A phenylalanine near the C-terminus marked out the binding site on the target, an ArsR family transcriptional regulator from Chloroflexota. It lay among aliphatic side chains on a largely helical surface, with charged residues around the margins. The binder was a 63-residue minibinder of two helices. All structures and binding outcomes described here were predicted computationally, and none was measured in an assay.

Target sequence: MEDVVNIVRALSADTRLRMLKLLRGRDMSSVDLQQLLHVPRQTVSYHLSVLQTGGLVRSRREGRRFVYAAAMPAVADTEGKFERFLANTLQDVR

Starting binder sequence: MSEEDKELKELKDELNELMFEFERKKEDAIEQGASEEEIGRILSKTFPELNEVVIEIFEVLNQ

Backbone model:
């Protein structure tokens, strides 16, 4: 399960918000996103990993490639995620 | 820049400000030797604003 910090991080960049807008329109490969955003492949891969860690994007295999889909809920329920963030934060204090 | 893009940018900037304040309150409490329970209460008081902005971003993205 993703904690609230991972969600916040995922939402904290203009490029990642643009990626989420594109993915709400249709599912896309990393090549599709690279072409639409005009950014290097490594940059797309980095942003996809951040979005996946935040739980906002999921991947699936279609034939020989991976396709990415938006995984955002219509209304976020972040209370459970906050409890996990808090537990992890207090562990670090220890 | 579209109206949606402007709204998302403003919300993202607000999110970043609130997250900075959230982390700073956590760090200040740790420095002052607050108990785990006290830190939990401080973070629970500040979380609702952060959560509200996250929800607003999702609402814009899902429209």
């Amino acid at each position: 399960m993703e904690d609230v910090v991972n969600i916040v991080r995922a939402l904290s960049a203009d490029t990642r918000l643009r990626m989420l807008k594109l993915l709400r329109g249709r599912d896309m490969s990393s090549v599709d996103l690279q072409q639409l955003l005009h950014v290097p492949r490594q940059t797309v891969s980095y942003h996809l990993s951040v979005l996946q860690t935040g739980g906002l994007v999921r991947s699936r295999r279609e034939g020989r490639r991976f396709v990415y889909a938006a995984a955002m809920p219509a209304v976020a329920d972040t209370e459970g995620k906050f409890e996990r963030f808090l537990a992890n934060t207090l562990q670090d204090v220890r | 820049m579209s109206e949606e893009d402007k709204e998302l940018k403003e919300l993202k900037d607000e999110l970043n400000e609130l997250m900075f304040e959230f982390e700073r309150k956590k760090e200040d409490a740790i420095e002052q030797g607050a108990s785990e329970e006290e830190i939990g209460r401080i973070l629970s008081k500040t979380f609702p604003e952060l959560n509200e902005v996250v929800i607003e971003i999702f609402e814009v993205l899902n429209q």

In the starting model, the binder's first helix set E4 and D5 against target K21, K12 against target D14, L15 against target V8 and L11, and F22 against target F82 and F85. The second helix ran from target R94 past that phenylalanine, F82, to L20 and M72. All mutations were in the binder, and each variant was built on and compared with the incumbent, the best design up to that point.

Predicted affinity after E4D, F22Y, E36P and V54I was about unchanged, and the starting design remained the incumbent. The shorter D4 lost the salt bridge to target K21, P36 lost the one to R94, and Y22 left F82 and F85. I54 added target I7 to its contact with L11, which may have offset these losses.

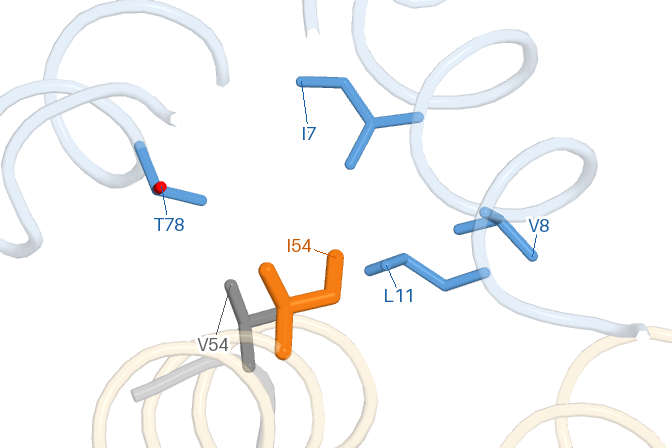
V54I near target I7, V8, L11 and T78, with the old side chain gray, the new one orange and target residues blue. Dashes in these pictures mark polar contacts in a single prediction; the text goes by what most predictions agree on, which may be fewer bonds.

Carrying K12T, E36Q and I39D, the binder was predicted to bind far less readily. T12 still touched target S12 and A13, but lost L17 and the salt bridge to D14. Q36 gave up the pairing with target R94, and D39 no longer packed against L90 and V93, a greasy surface that probably offered a carboxylate little.

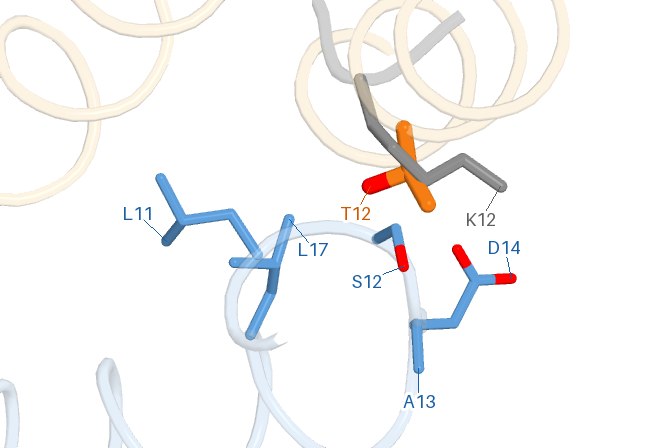
K12T beside target S12, A13, D14 and L17.

Given K12M, L15Q, E36Q and F47E, the expected binding was greatly diminished. M12 preserved much of the lysine's packing but could not pair with target D14. Q15 hydrogen-bonded to the backbone of target V8 while losing L11, Q36 lost R94, and E47 abandoned V4, T78 and F82. Polar groups on hydrophobic surfaces and the missing charge pairs were both plausible causes.

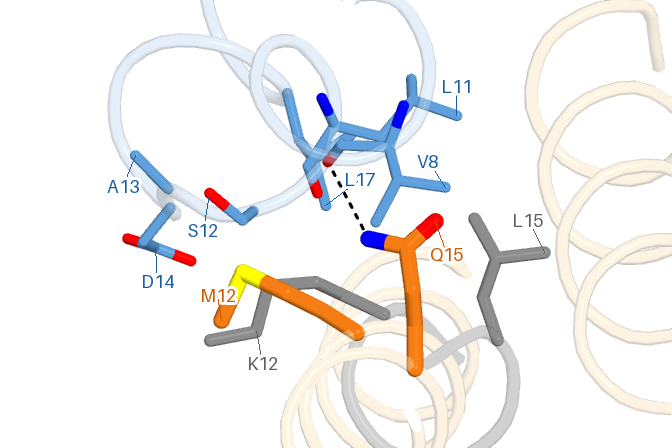
K12M and L15Q with target V8, L11, D14 and L17.

The modelled consequence of M19V, E36M, I57L and F58I was roughly preserved binding, and the incumbent stood. V19 only grazed target V8, and M36 lost R94, whereas L57 added L17 to its contact with L11. I58 moved from the phenylalanine's site around target L11, L56 and M72 to P73 and T78. Neither that aromatic ring nor the R94 salt bridge appeared indispensable.

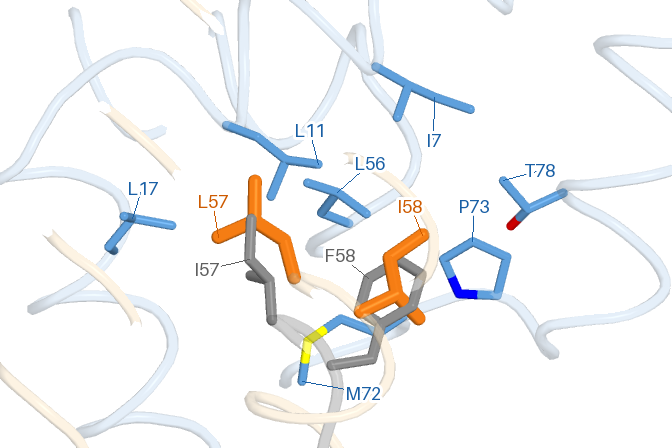
F58I and I57L among target L11, L17, M72, P73 and T78.

L8V, N16W, L43F and F58M were predicted to disfavor complex formation strongly. The original residues had touched target K21, S12, the F82 and L86 pair, and the site around M72, respectively. The variant could not be placed reliably on the target, so no new contacts were available to explain the result.

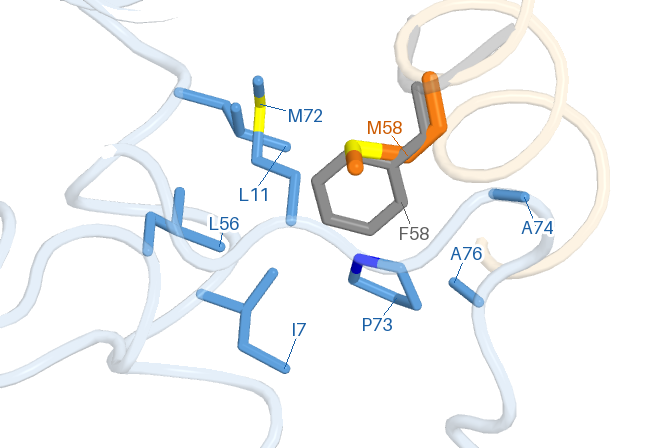
F58M laid onto the earlier design's pose, near target L11, L56, M72 and P73.

Computed affinity after G40E, F47T, F58L and E59R improved, and this variant became the incumbent. E40 packed against target L90, presumably through its methylene groups, where glycine had merely brushed L86; glutamate also suits a helix better. The smaller T47 retained only target F82, L58 lay against M72 and P73, and R59 made no lasting contact. Binder L50 and V54 now also packed on target F82. The gain could not be assigned to any one mutation.

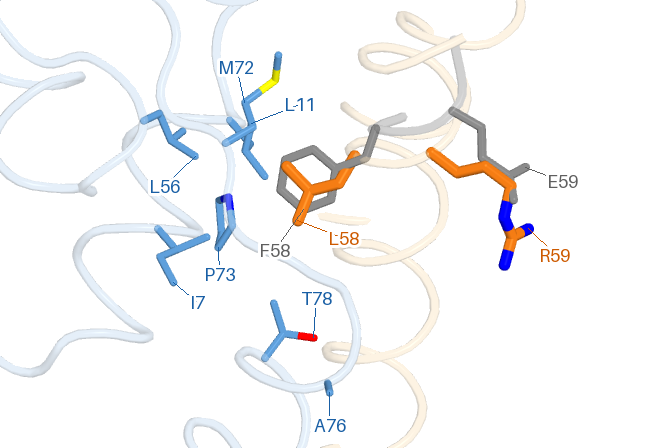
F58L and E59R with target L11, M72, P73 and T78.

With T46I, N51L and E52R, the binder was expected to bind more readily, and these mutations too were carried into a new incumbent. N51 had hydrogen-bonded to target T78 and touched F82; L51 gave up that bond and packed against T78, E79 and F82. A nonpolar side chain beside the aromatic ring was the likeliest explanation. Positions 46 and 52 had no stable target contact before or after, although they may have acted through the binder's fold.

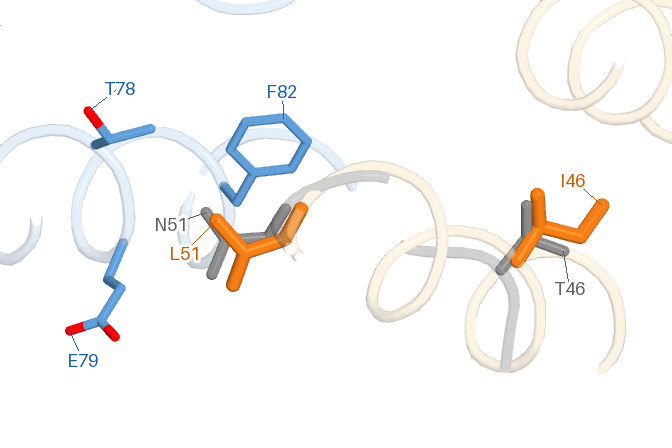
N51L and T46I with target T78, E79 and F82.

Given E4S, L43Q and I55V, the model anticipated diminished binding. S4 offered a hydrogen bond to target K21 in place of salt bridges to K21 and R24. The polar Q43 left target L86, and the shorter V55 kept V75 but lost T78. Binder F22 and I30 also lost their packing on the target's final helix, suggesting a general loosening.

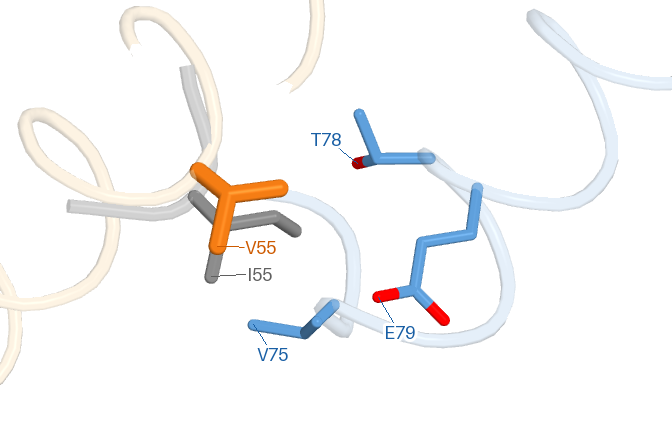
I55V beside target V75, T78 and E79.

The predicted consequence of L15A, S44A and L51E was weakened binding. A15 scarcely reached target V8 and lost L11, while position 44 remained peripheral. E51 left target T78, E79 and F82 for V4 as the binder shifted. Alanine was probably too small to replace the leucine, and glutamate ill suited to a place between an aromatic ring and another acid.

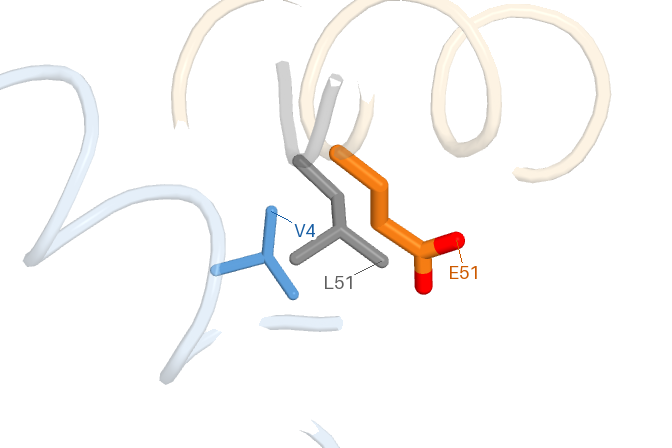
L51E near target V4, with the old binder laid onto the new pose.

L8A, L15M, E36D and L58V likely left complex formation about unaffected, by prediction, and were not retained. M15 held target V8 and L11 and added S12, so a long nonpolar side chain seemed an adequate substitute for leucine. A8 lost its packing on target K21, D36 formed a salt bridge with R94, and V58 exchanged P73 for M72.

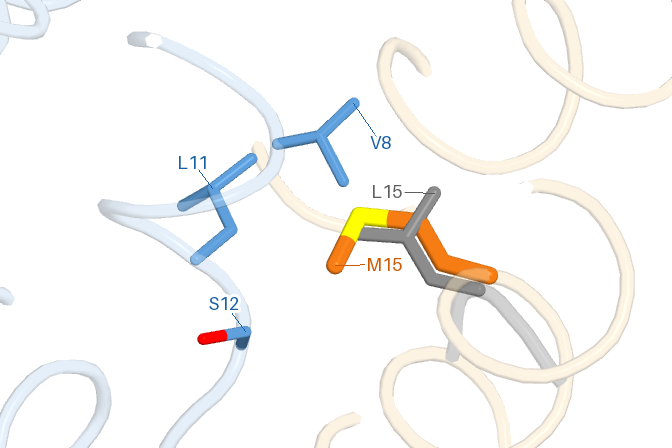
L15M against target V8, L11 and S12.

Modelled affinity after L58F, L61P and Q63M was sharply reduced. L61 had packed against target L20 and M72 and made a backbone hydrogen bond to R24; proline kept none of this and may have distorted the helix end. In a shifted pose, F58 traded target P73 for L11, and M63 took up L20, K21 and the bond to R24, while binder E4 lost its salt bridges.

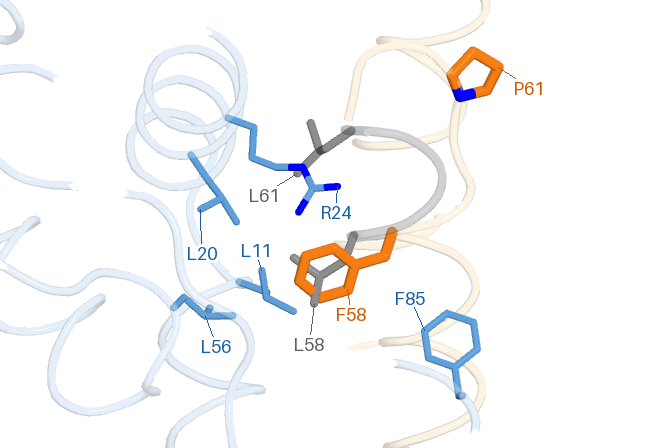
L58F and L61P with target L11, L20 and R24, the old binder laid onto the new pose.

Bearing L15R, I39V, L43V and L58V, the binder was computed to bind much less readily. R15 formed a salt bridge with target D14 and a hydrogen bond to the backbone of L11, but lost the packing on V8 and L11. V39 and V43 no longer reached target L90 and L86, V58 again moved to M72, and the pose changed. The new polar bonds apparently did not repay the lost hydrophobic contact.

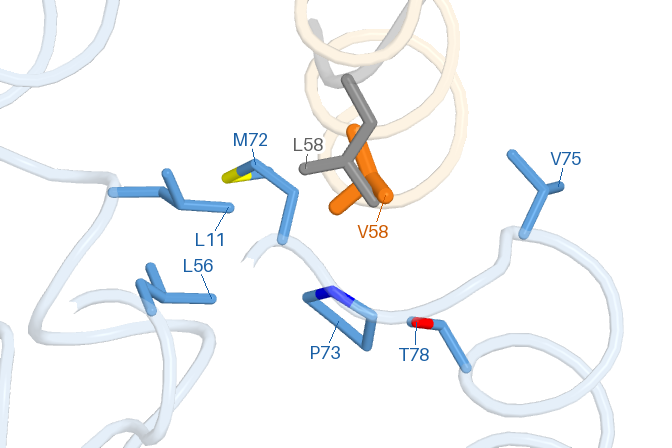
L58V near target M72, P73, V75 and T78.

Given E4D, F22L, I39V and V54A, the expected binding was diminished. Every replacement was smaller than the original: D4 lost the salt bridges to target K21 and R24, L22 lost F85 and T89, and V39 lost L90. A54 still touched target F82, although binder L50 no longer did in the altered pose. Because E4D had appeared earlier without a net penalty, it was unlikely to be the whole cause.

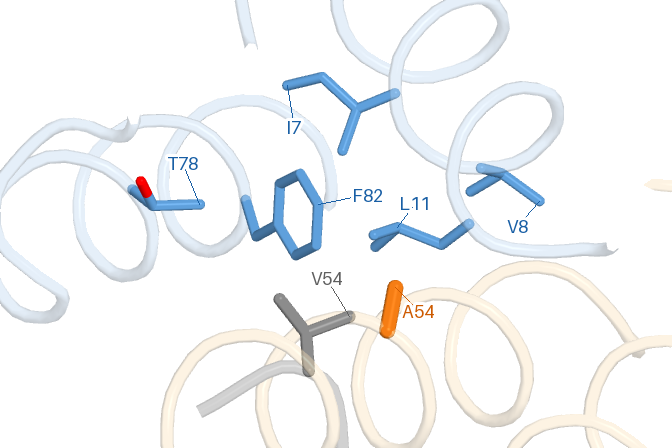
V54A with target I7, L11, T78 and F82.

The computed consequence of E4L, M19L and I39L was greatly weakened binding. L19 packed on target V8 as methionine had, but the uncharged L4 lost K21 and R24, and L39 lost L90. As leucine and isoleucine are isomers, the lost contact at position 39 suggested that shape mattered there as well as hydrophobicity.

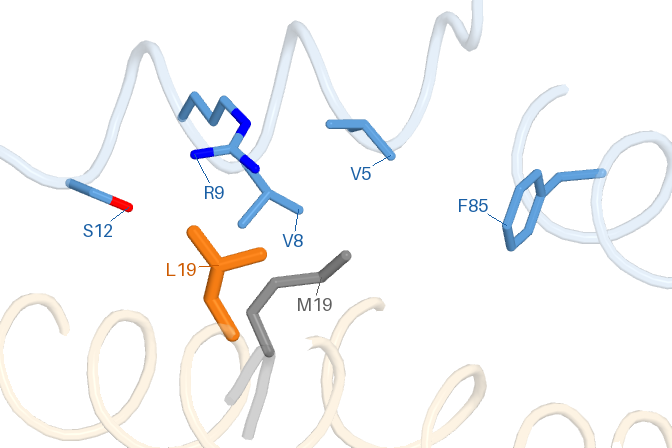
M19L beside target V5, V8, R9 and S12.

L8F, I30Q, V54E and I55V were expected to disfavor complex formation markedly. F8 added target L17 to K21, but Q30 lost V93, and E54 left F82 for I7 and T78. V55 exchanged target V75 for E79 as the binder moved. A carboxylate in the hydrophobic middle of the interface was a plausible, though not isolated, cause.

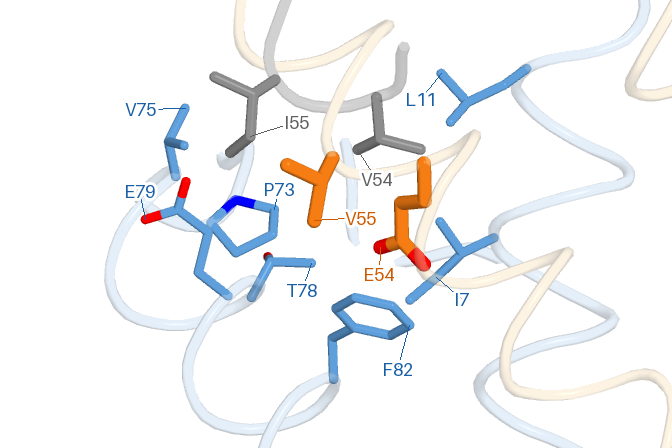
V54E and I55V among target I7, V75, T78, E79 and F82.

Predicted affinity after D5G, L50I and L61E was severely reduced, and no trustworthy pose emerged. The mutations removed an acid paired with target K21, reshaped a side chain lying on F82, and put a charge where leucine had met L20 and M72. Any of these might have been responsible.

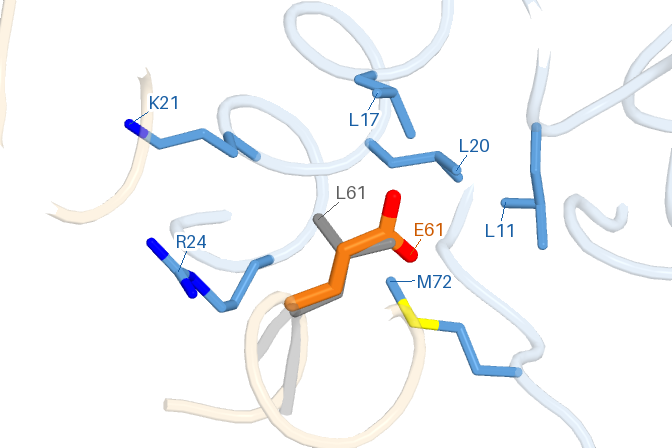
L61E laid onto the earlier design's pose, near target L20, K21, R24 and M72.

With M19I, E40Q, L51I and V54Y, the binder was predicted to bind about as before, and the incumbent stayed. The pose nevertheless shifted. Y54 spread over target I7, V8, L11, T78 and F82, while I51 kept F82 and turned from T78 and E79 to V4 and L86. I19 added target R9 to V8, and Q40 lost L90. The broader central packing may have balanced the loss of contacts with target F85, T89 and V93.

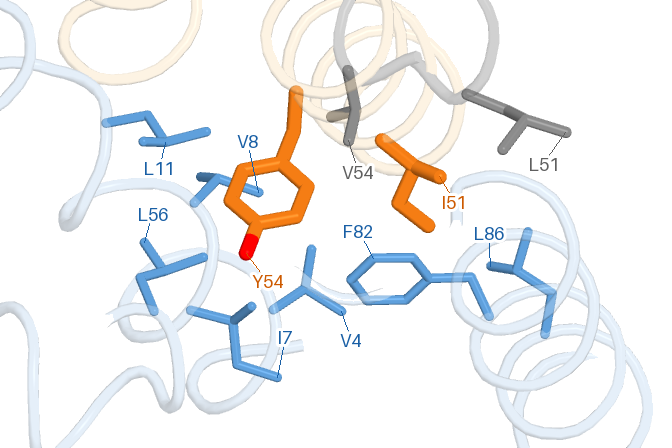
V54Y and L51I with target V4, I7, V8, L11, F82 and L86.

Given D5Q, L8G and L50A, the modelled binding was far poorer, with no dependable placement of the binder. D5 and L8 had both engaged target K21, and L50 had covered F82. The mutations removed a charge and much nonpolar surface, and glycine may have destabilized the first helix, but without a pose these explanations remained conjectural.

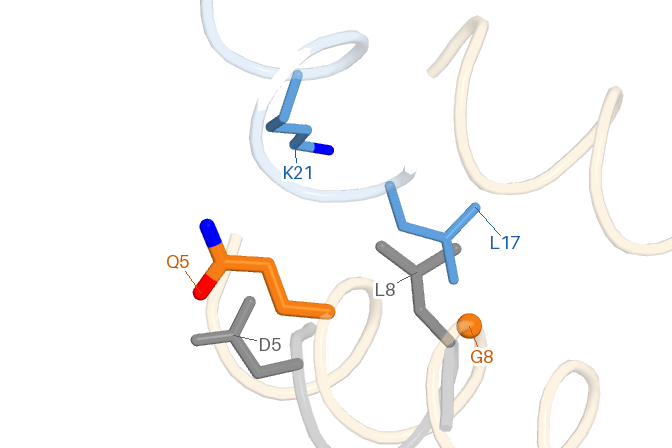
L8G and D5Q near target L17 and K21.

The expected consequence of F22Q, L50Y and L51F was much weaker binding. Q22 lost target F85 and T89, and Y50 left F82 for V8. F51 traded target T78 and E79 for V4, F85 and L86 while keeping F82, but binder I30 and I39 lost V93 and L90. The adjacent aromatic rings may have been too bulky to let the rest of the binder settle.

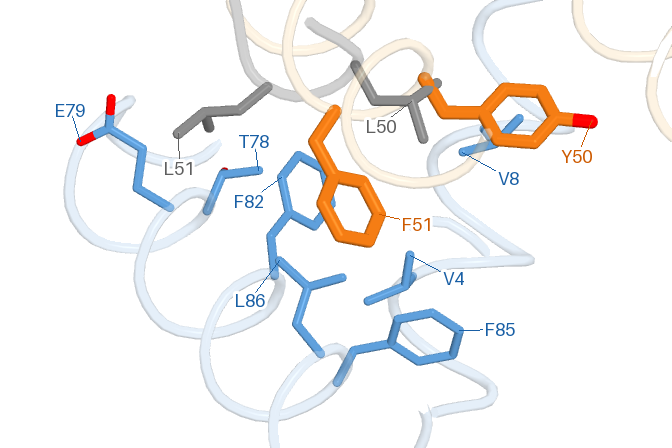
L51F and L50Y with target V4, V8, F82, F85 and L86.

The best design overall was therefore the incumbent that combined G40E, F47T, F58L and E59R with T46I, N51L and E52R. It was predicted to bind far better than the starting design, through a confidently modelled interface.

Final binder sequence: MSEEDKELKELKDELNELMFEFERKKEDAIEQGASEEEIERILSKITPELLRVVIEILRVLNQ

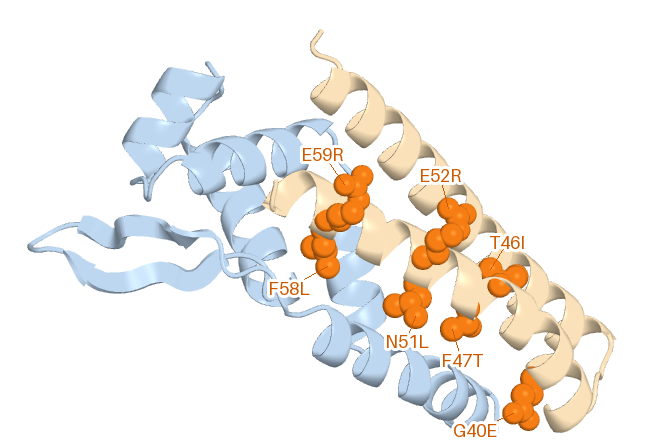
The final complex, with the target pale blue, the binder pale orange and the side chains that differed from the start as orange spheres.

Because mutations always came in groups, the preferences of individual positions were inferred. The predictions favored nonpolar cover for target F82, supplied by binder L50, L51 and V54, with isoleucine at 51 and tyrosine at 54 tolerated together. Around this center they favored leucine or methionine at 15 for target V8 and L11, and leucine at 61 for L20 and M72. Along the target's final helix, they favored F22 for F85 and T89, I30 for V93, I39 for L90 and L43 for L86. At the margins, the favored charges were binder K12 opposite target D14, and acids at 4 and 5 opposite K21, with E4 also reaching R24.

Positions 19, 36 and 58 accepted some variation, and a salt bridge to target R94 appeared optional. The predictions argued against charged or strongly polar side chains at 15, 22, 39, 43, 51, 54 and 61, against shortening or reshaping I39, L43 and L50, and against proline at 61 or glycine early in the first helix. Overall, they favored closely fitted hydrophobic side chains across the middle of the site, with complementary charges at its edge.